# Designing a minibinder against a Bacillaceae hydrolase

Greasy side chains reward close packing, but backbone amides need hydrogen-bond partners once water is pushed aside. This site on an alpha/beta fold hydrolase from Bacillaceae posed both problems at once, with largely hydrophobic residues spread over helices, a strand and a loop. Every structure here was modelled, and every statement about binding is a prediction, not a measurement.

The target sequence, possibly a single domain of the enzyme: MIIVEKSFLNNIPFLHIVNKNVQQKKLPLVIFTHGFTSAKEHNLHYAYLLAEKGFRVILPEAMYHGEREQGLTEKDLYSHFWEIVIKTIHELNDFKEYYVNEGLVDQEQIGLAGTSMGGIVTLGALTKYKWVKAAVSLMGMPAYEKFSHWQLEQLQSL

The 91-residue starting binder: GVTRFTVIVIVEGQDITLIILKDEDLRIIAIELQFPPGGVQYYAVAYIDDDGDVVMNLFREDDPDAEEPVGTLIIIVDTENDSVRVEVIEN

Here is the predicted structure of the unmutated complex.
């Protein structure tokens, strides 16, 4: 039976998806990051499939999204794009450390996945952290060209 | 600062644009893949190889059961020339 649990780590809301029968065992881990303007629940269908294959799955909420929303306009949210990406990359390490320290994760079998913005986070984290063994980026949205121009403006301010 | 590199490669006759961001220590901090509007969409399964290069195996999103990638991208940081190059291996 696959269970979905909502919890917090250092005030970061997240979903934990796992097979109940093996939830206390050391499992391979996937941390799956949602896309820009989305929320952690959006990837539950991927998380369910991964958990059926024996993965422990974490769906964290990105800065300013979902339960971390602060009433920003869409334009203001876009102005924070790279801040959100970089912050999210750093936050992934907190989840990895927590679950490894709890003895719940096979440290040699930690992967990352993400959609759109989450794909960028995933590939960036792959290059930053040696503990990331594989990364899956789900990309290719038509609106992404327009979004990339806004990213470039934001990058110039960093 | 951050340095941006744009590399265009061809896979299955389609342009794939890579936007690669590096920090002042010449470390990759972000990689973005862009596909043409209305074109084939891919997902990437990526890892770091023994040489420290980013290897990206590309799969069509419309063929999730494929056992082989349609192409492999190898992202190589050239620290002597402060540049990035991408090698393409098509199947």
């Amino acid at each position: 039976m696959i269970i979905v649990e909502k919890s917090f780590l250092n005030n970061i809301p997240f979903l934990h998806i796992v097979n109940k029968n093996v939830q206390q065992k050391k499992l391979p881990l996937v941390i799956f990051t949602h896309g820009f303007t989305s929320a952690k629940e959006h990837n539950l269908h991927y998380a369910y499939l991964l958990a059926e294959k024996g993965f422990r799955v974490i769906l964290p909420e990105a800065m300013y999204h979902g339960e971390r929303e602060q009433g920003l306009t869409e334009k203001d949210l876009y102005s924070h794009f790279w801040e959100i990406v970089i912050k999210t990359i750093h936050e992934l390490n907190d989840f990895k450390e927590y679950y490894v320290n709890e003895g719940l994760v096979d440290q040699e079998q930690i992967g990352l996945a993400g959609t759109s913005m989450g794909g960028i986070v995933t590939l960036g984290a792959l290059t930053k952290y040696k503990w990331v063994k594989a990364a899956v980026s789900l990309m290719g949205m038509p609106a992404y060209e327009k979004f990339s121009h806004w990213q470039l403006e934001q990058l110039q301010s960093l | 600062g951050v340095t941006r590199f744009t590399v265009i490669v061809i896979v299955e006759g389609q342009d794939i644009t890579l936007i690669i961001l590096k920090d002042e220590d010449l470390r990759i901090i972000a990689i973005e893949l862009q596909f043409p509007p209305g074109g084939v969409q891919y997902y990437a399964v990526a890892y770091i190889d023994d040489d420290g290069d980013v290897v990206m195996n590309l799969f069509r999103e419309d063929d999730p059961d494929a056992e082989e990638p349609v192409g492999t991208l190898i992202i190589i940081v050239d620290t002597e020339n402060d540049s990035v190059r991408v090698e393409v291996i098509e199947n």

In the starting model, the binder's fourth strand paired with the target's backbone at A135 and S137, while its third strand lay against the target's helical residues I120 and L123. All mutations below were in the binder, and each trial was built on and compared with the best design so far, called the working design.

## 1. I29L and A46V

Binder I29 only grazed target I89, G124 and T127, while A46 shared a backbone hydrogen bond with target A135. The predicted effect was strongly negative, and both mutations were dropped. No reliable pose emerged. Valine's branched side chain may have crowded the strand pairing, though I29L could also have contributed.

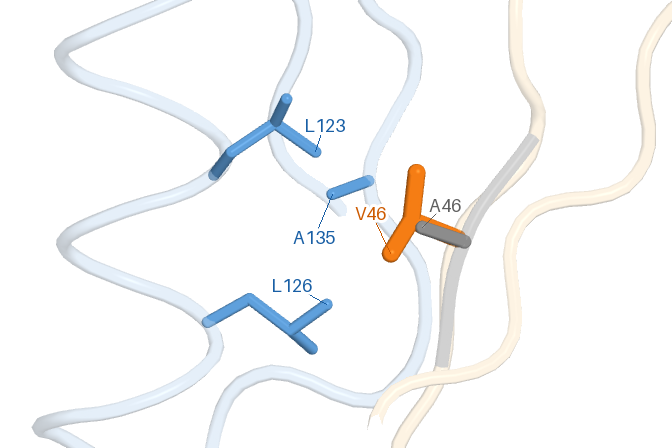
A46V laid onto the earlier pose near target L123, L126 and A135, with the old side chain gray, the new one orange and target residues blue. The close-ups each come from a single predicted structure, whose polar contacts are dashed; the text counts only contacts that most of the models share.

## 2. A44R and A46V

These binder alanines hydrogen-bonded through their backbones to target S137 and A135, respectively. The modelled interaction became far weaker, so neither change stayed. Again the binder could not be placed with confidence. Paired backbones sit at a nearly fixed distance, which may have left little room for larger side chains.

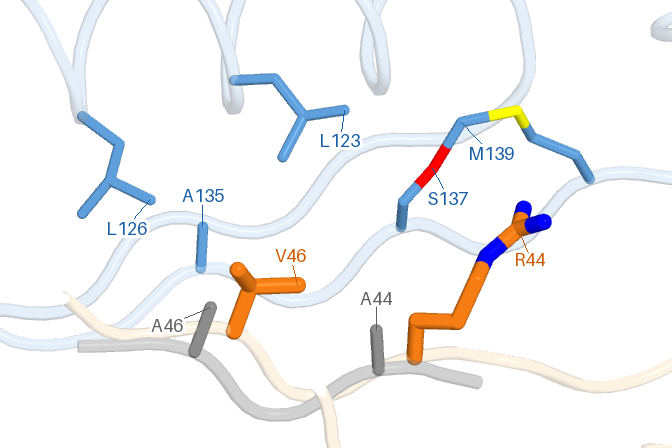
A44R and A46V near target L123, L126, A135, S137 and M139.

## 3. L26E and I48L

Binder L26, in a loop, had no lasting target contact, and I48 rested on target L126. The modelled interaction got stronger, and both mutations entered the working design. E26 stayed clear of the target and L48 kept the L126 contact, while binder V45 gained target Q154 and binder F59 gained target W150. Leucine's different branching may have let the sheet settle better, but glutamate's share was not tested separately.

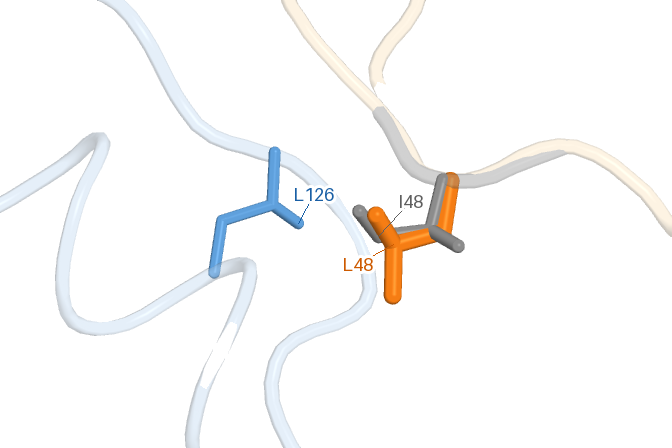
I48L beside target L126, with the old binder laid onto the new pose.

## 4. I29D and A46P

Binder I29 brushed target I86, I89, G124 and T127, and A46 bonded to the backbone of target A135. A large negative effect was predicted, leaving the working design unchanged. There was no trustworthy pose. Proline lacks an amide hydrogen and distorts strands, and aspartate brought charge near greasy residues, so either could have been responsible.

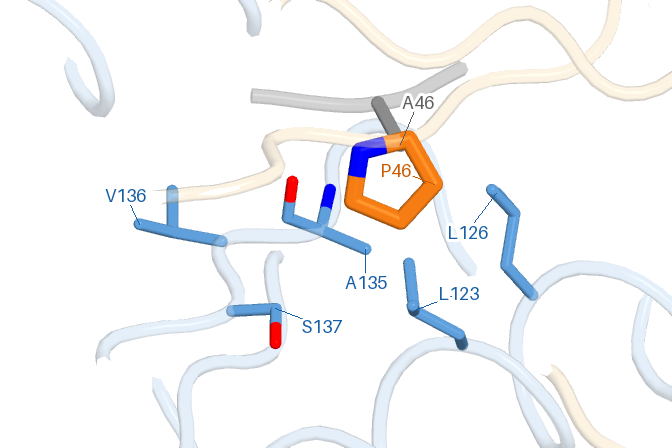
A46P laid onto the earlier pose near target L123, L126, A135, V136 and S137.

## 5. I31D, Y47R and P64L

Binder I31 packed against target L123, Y47 skimmed target L126, K133 and Q154, and P64 leaned on target A143. Together the mutations made the modelled interaction much weaker and were discarded. No dependable pose was found. Burying aspartate against leucine would be costly, and arginine might have repelled target K133, but the causes could not be separated.

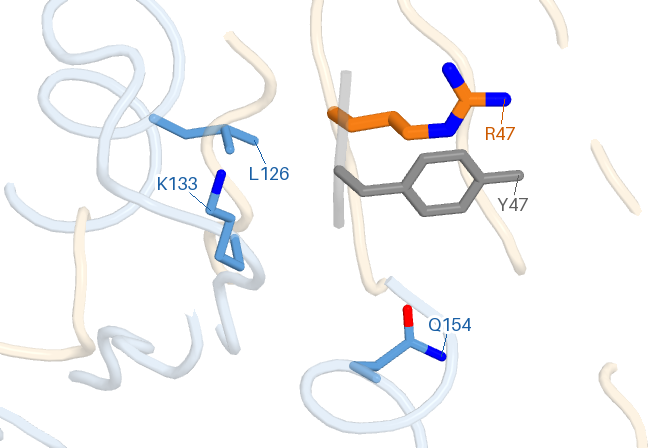
Y47R laid onto the earlier pose near target L126, K133 and Q154.

## 6. I29F, E61V and D65A

Binder I29 had only glancing contacts. Its loop residue E61 packed against target M139 and G140 and hydrogen-bonded to their backbone, while the backbone of D65 bonded to target K146. The predicted effect was negative, and the set was not kept.

F29 packed against target I86, but V61 and A65 made no steady contact. Binder F35 also lost target M139, and binder V45 and F59 lost target W150. Valine cannot reproduce glutamate's side-chain hydrogen bonds, and the loosened loop probably outweighed the new packing.

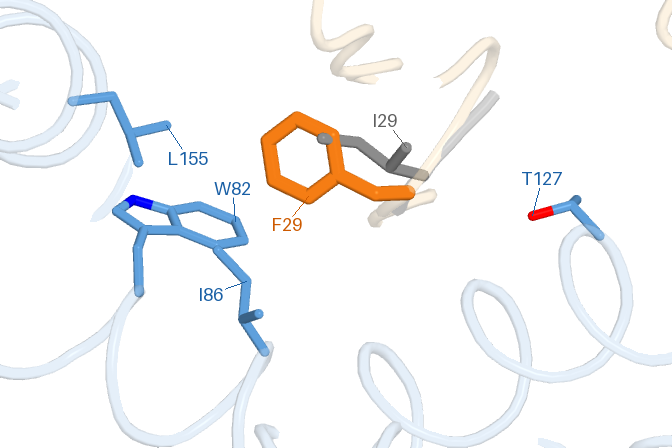
I29F near target W82, I86, T127 and L155, with the old binder laid onto the new pose.

## 7. A44S, A46L and E61L

The two binder alanines paired with target S137 and A135, and E61 held target M139 and G140. The modelled interaction weakened sharply, and all three were set aside. With no convincing pose to inspect, extra bulk at the strand pairing and loss of the glutamate's hydrogen bonds both remained plausible explanations.

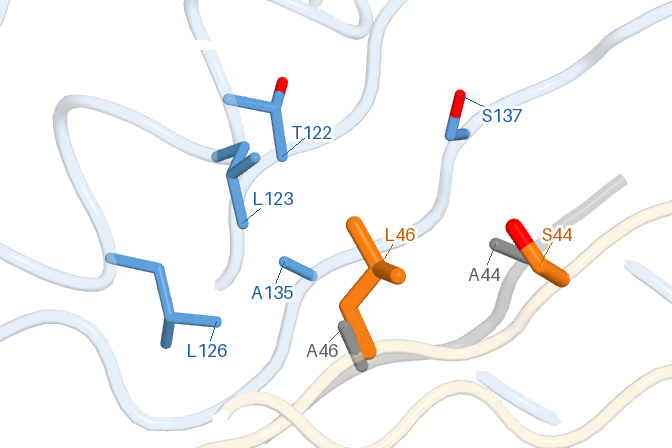
A44S and A46L near target T122, L123, L126, A135 and S137.

## 8. F35M, L48Y and F59L

Binder F35, L48 and F59 lay against target M139, L126 and W150, respectively. The prediction was strongly negative, so the working design stood. Yet each replacement kept its partner, and Y48 also reached target T127. The contacts did not explain the result, though shape may have mattered: two phenyl rings were lost, and a bulky tyrosine replaced a leucine.

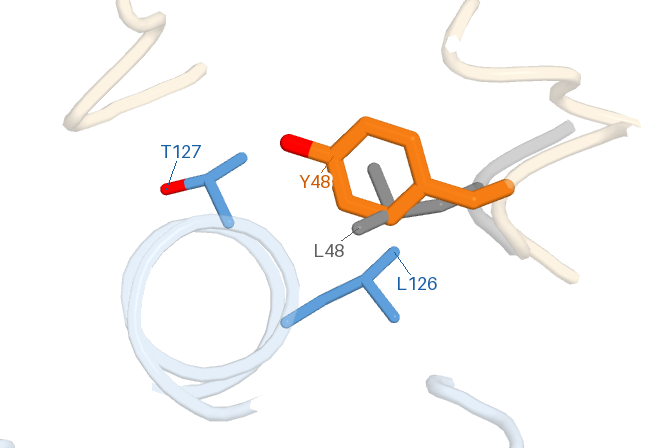
L48Y beside target L126 and T127.

## 9. A44N, F59E and E61F

Binder A44 paired with target S137, F59 packed against target W150, and E61 bonded to the backbone of target M139 and G140. This combination gave a far weaker modelled interaction and was rejected.

N44 kept the backbone bond and packed against S137, so a larger residue could fit there. E59 still touched W150, while F61 met target K146 and W150 instead of the loop. Placing charge against tryptophan and giving up the loop hydrogen bonds were the likelier costs.

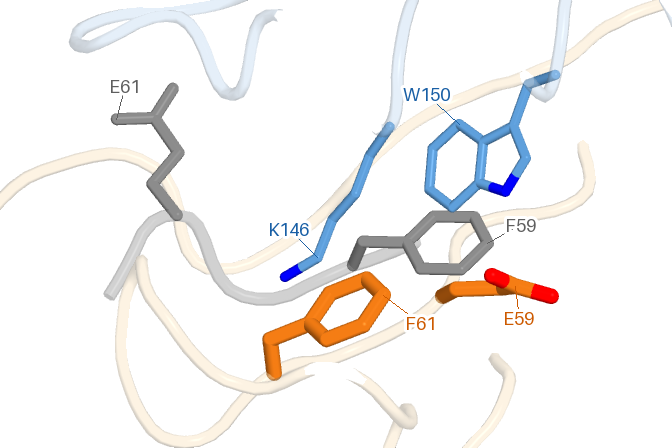
F59E and E61F near target K146 and W150, with the old binder laid onto the new pose.

## 10. I31H

Binder I31, on the third strand, sat against target L123. This single mutation had a large negative predicted effect and was not retained. H31 still touched L123 and binder A30 gained target W82, but binder V45 lost target Q154 and binder F59 lost target W150. A flat, polar ring probably fitted this greasy spot poorly, disturbing packing farther along the sheet.

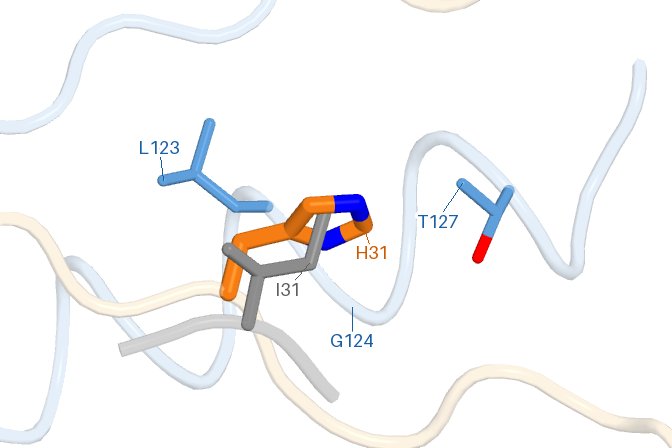
I31H near target L123, G124 and T127.

## 11. I31W and A66Y

Binder I31 packed against target L123, and the backbone of A66 hydrogen-bonded to target K146. The modelled interaction got much weaker, and the pair was abandoned.

W31 kept the packing and added a hydrogen bond to the L123 backbone, and binder A30 gained target W82. However, Y66 had no stable contact, binder V45 lost target W150, and binder E61 lost target M139. Like histidine, tryptophan may have been the wrong shape here, although A66Y could also explain the losses.

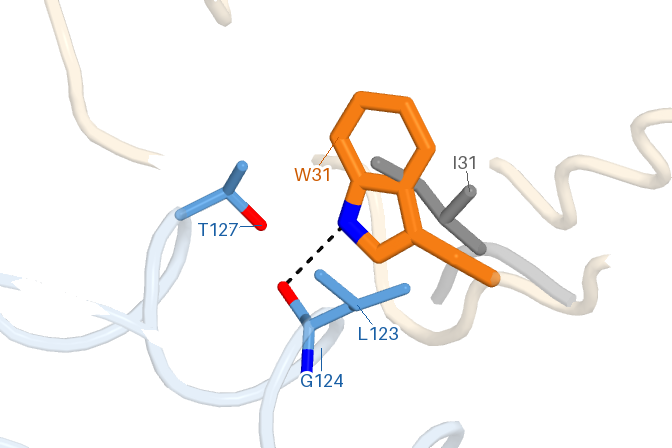
I31W near target L123, G124 and T127, with the old binder laid onto the new pose.

## 12. L33M

Binder L33, on the third strand, made no consistent target contact. The predicted effect was negative, so leucine stayed. M33 just reached target S137 and M139, and the pose shifted: binder V45 lost target W150 and Q154, and binder M56 lost target L123. The longer side chain may have nudged the binder out of position.

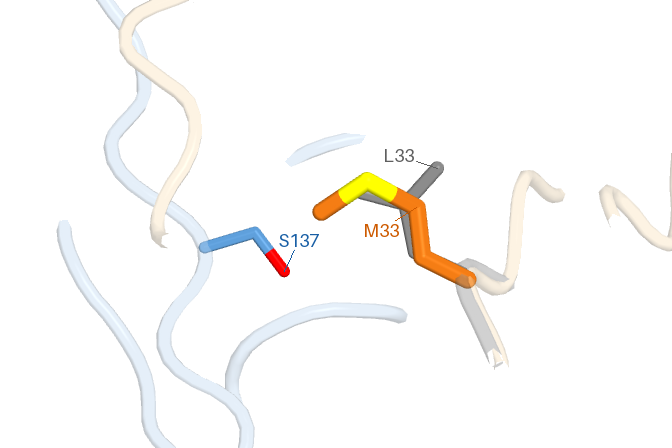
L33M near target S137, with the old binder laid onto the new pose.

## 13. P36A, M56I and D82N

Binder M56 packed against target L123, whereas binder P36 and D82 had no steady contacts. The modelled interaction grew stronger, and all three were carried forward. None of the new residues held a contact, and binder E61 lost its packing on target M139, but binder L33 now packed against L123. Shortening residue 56 may have made room for it, though no single mutation could be credited.

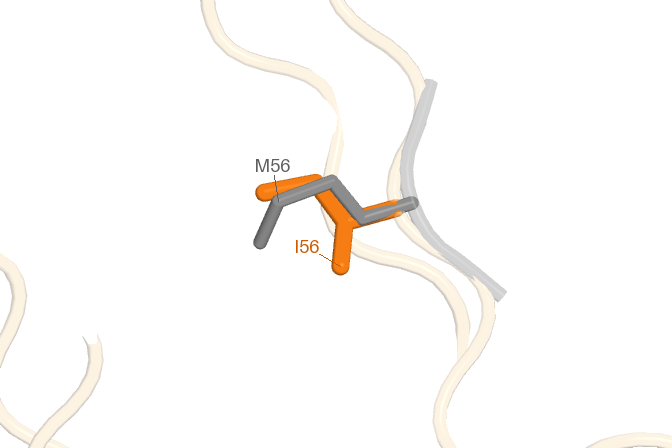
M56I with the old binder laid onto the new pose and no target residue close enough to draw.

## 14. Y43M

Binder Y43, on the fourth strand, rested against target L138. The predicted effect was positive, and methionine joined the working design. M43 packed against target V136, L138 and W150, while binder E61 regained packing on target M139 and added P142. A flexible, unbranched side chain apparently fitted among these hydrophobic residues better than a rigid ring.

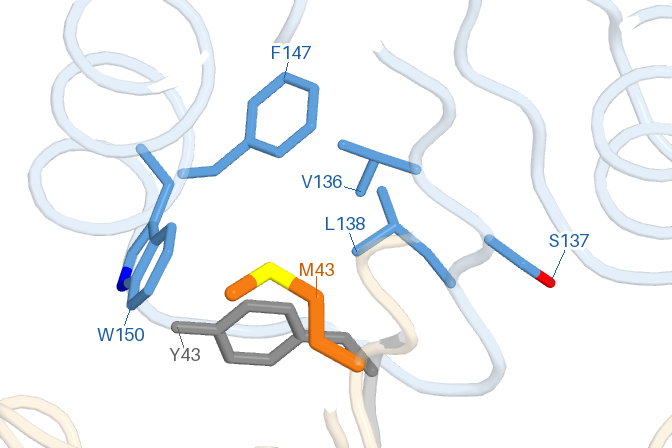
Y43M near target V136, S137, L138, F147 and W150, with the old binder laid onto the new pose.

## 15. F35S, M43I and A46F

Binder F35 covered target M139, M43 nestled against target V136, L138 and W150, and A46 paired with target A135. The modelled interaction became far weaker, and none was adopted. No credible pose remained. Lost packing at 35, branching at 43 and bulk at 46 could each have contributed.

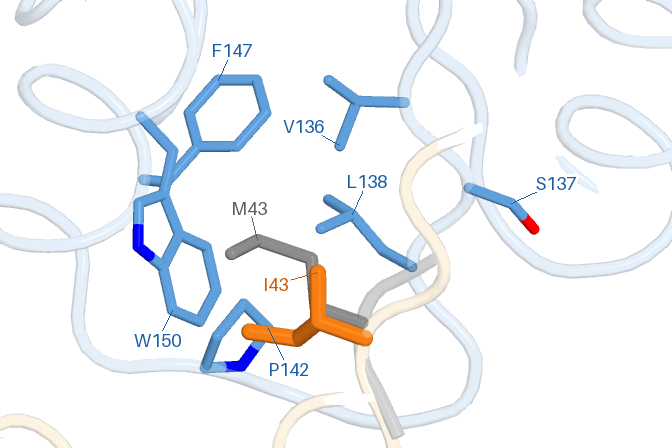
M43I near target V136, S137, L138, P142, F147 and W150.

## 16. I10T and M43Y

Binder I10 had no lasting target contact, while M43 touched target V136, L138 and W150. A negative effect was predicted, and the working design was kept. T10 made no steady contact, Y43 reached only L138, and binder E61 lost target P142. Binder R27 moved away from the like-charged target K128, but any relief was evidently insufficient. The result supported methionine at 43, although I10T may also have disturbed the fold.

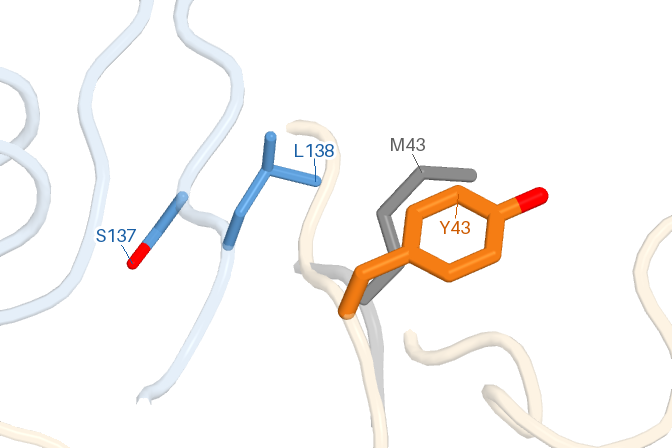
M43Y near target S137 and L138, with the old binder laid onto the new pose.

## 17. I8T, E32N and L33M

Binder I8 had no steady contact, E32 packed against target I120, and L33 against target L123. The modelled interaction got weaker, so these were left out. N32 and M33 kept the same partners and T8 gained none, so the contacts offered no explanation. L33M had, however, been unfavorable on its own earlier.

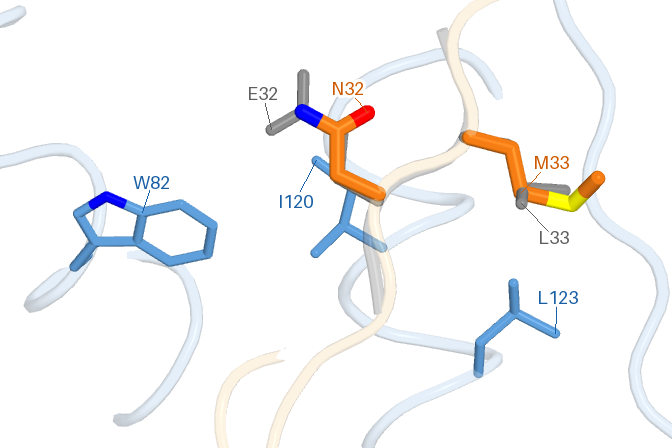
E32N and L33M near target W82, I120 and L123.

## The resulting design

The best design overall carried L26E, P36A, Y43M, I48L, M56I and D82N. Its modelled interaction was far stronger than the starting binder's, and its interface was predicted with confidence.

Its sequence: GVTRFTVIVIVEGQDITLIILKDEDERIIAIELQFAPGGVQYMAVAYLDDDGDVVINLFREDDPDAEEPVGTLIIIVDTENNSVRVEVIEN

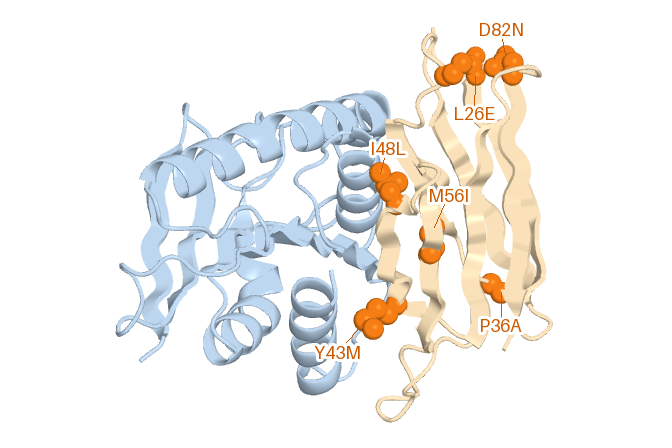
The whole final complex, with the target pale blue, the binder pale orange and side chains that differ from the start as orange spheres.

## What this target wants from a binder

The predictions favored a binder strand paired with target S137 and A135 through alanines at 44 and 46. Every variant that replaced A46 lost a reliable pose, though always alongside other mutations.

Around that pairing, they favored well-fitted hydrophobic side chains: flexible M43 against target V136, L138 and W150, aliphatic I31 and L33 against target L123, and L48 against target L126. Binder V45 and F59 on target W150, F35 on target M139, L21 on target W82 and I28 on target T127 extended the packing. Binder E61 supplied hydrogen bonds to the backbone of the target's M139–G140 loop.

The models argued against histidine at 31, methionine at 33 and tyrosine at 43. Less directly, they discouraged bulk or proline at 46, charge or tryptophan at 31, and hydrophobic replacements for E61. An added contact was no guarantee of stronger predicted binding, particularly when packing elsewhere gave way.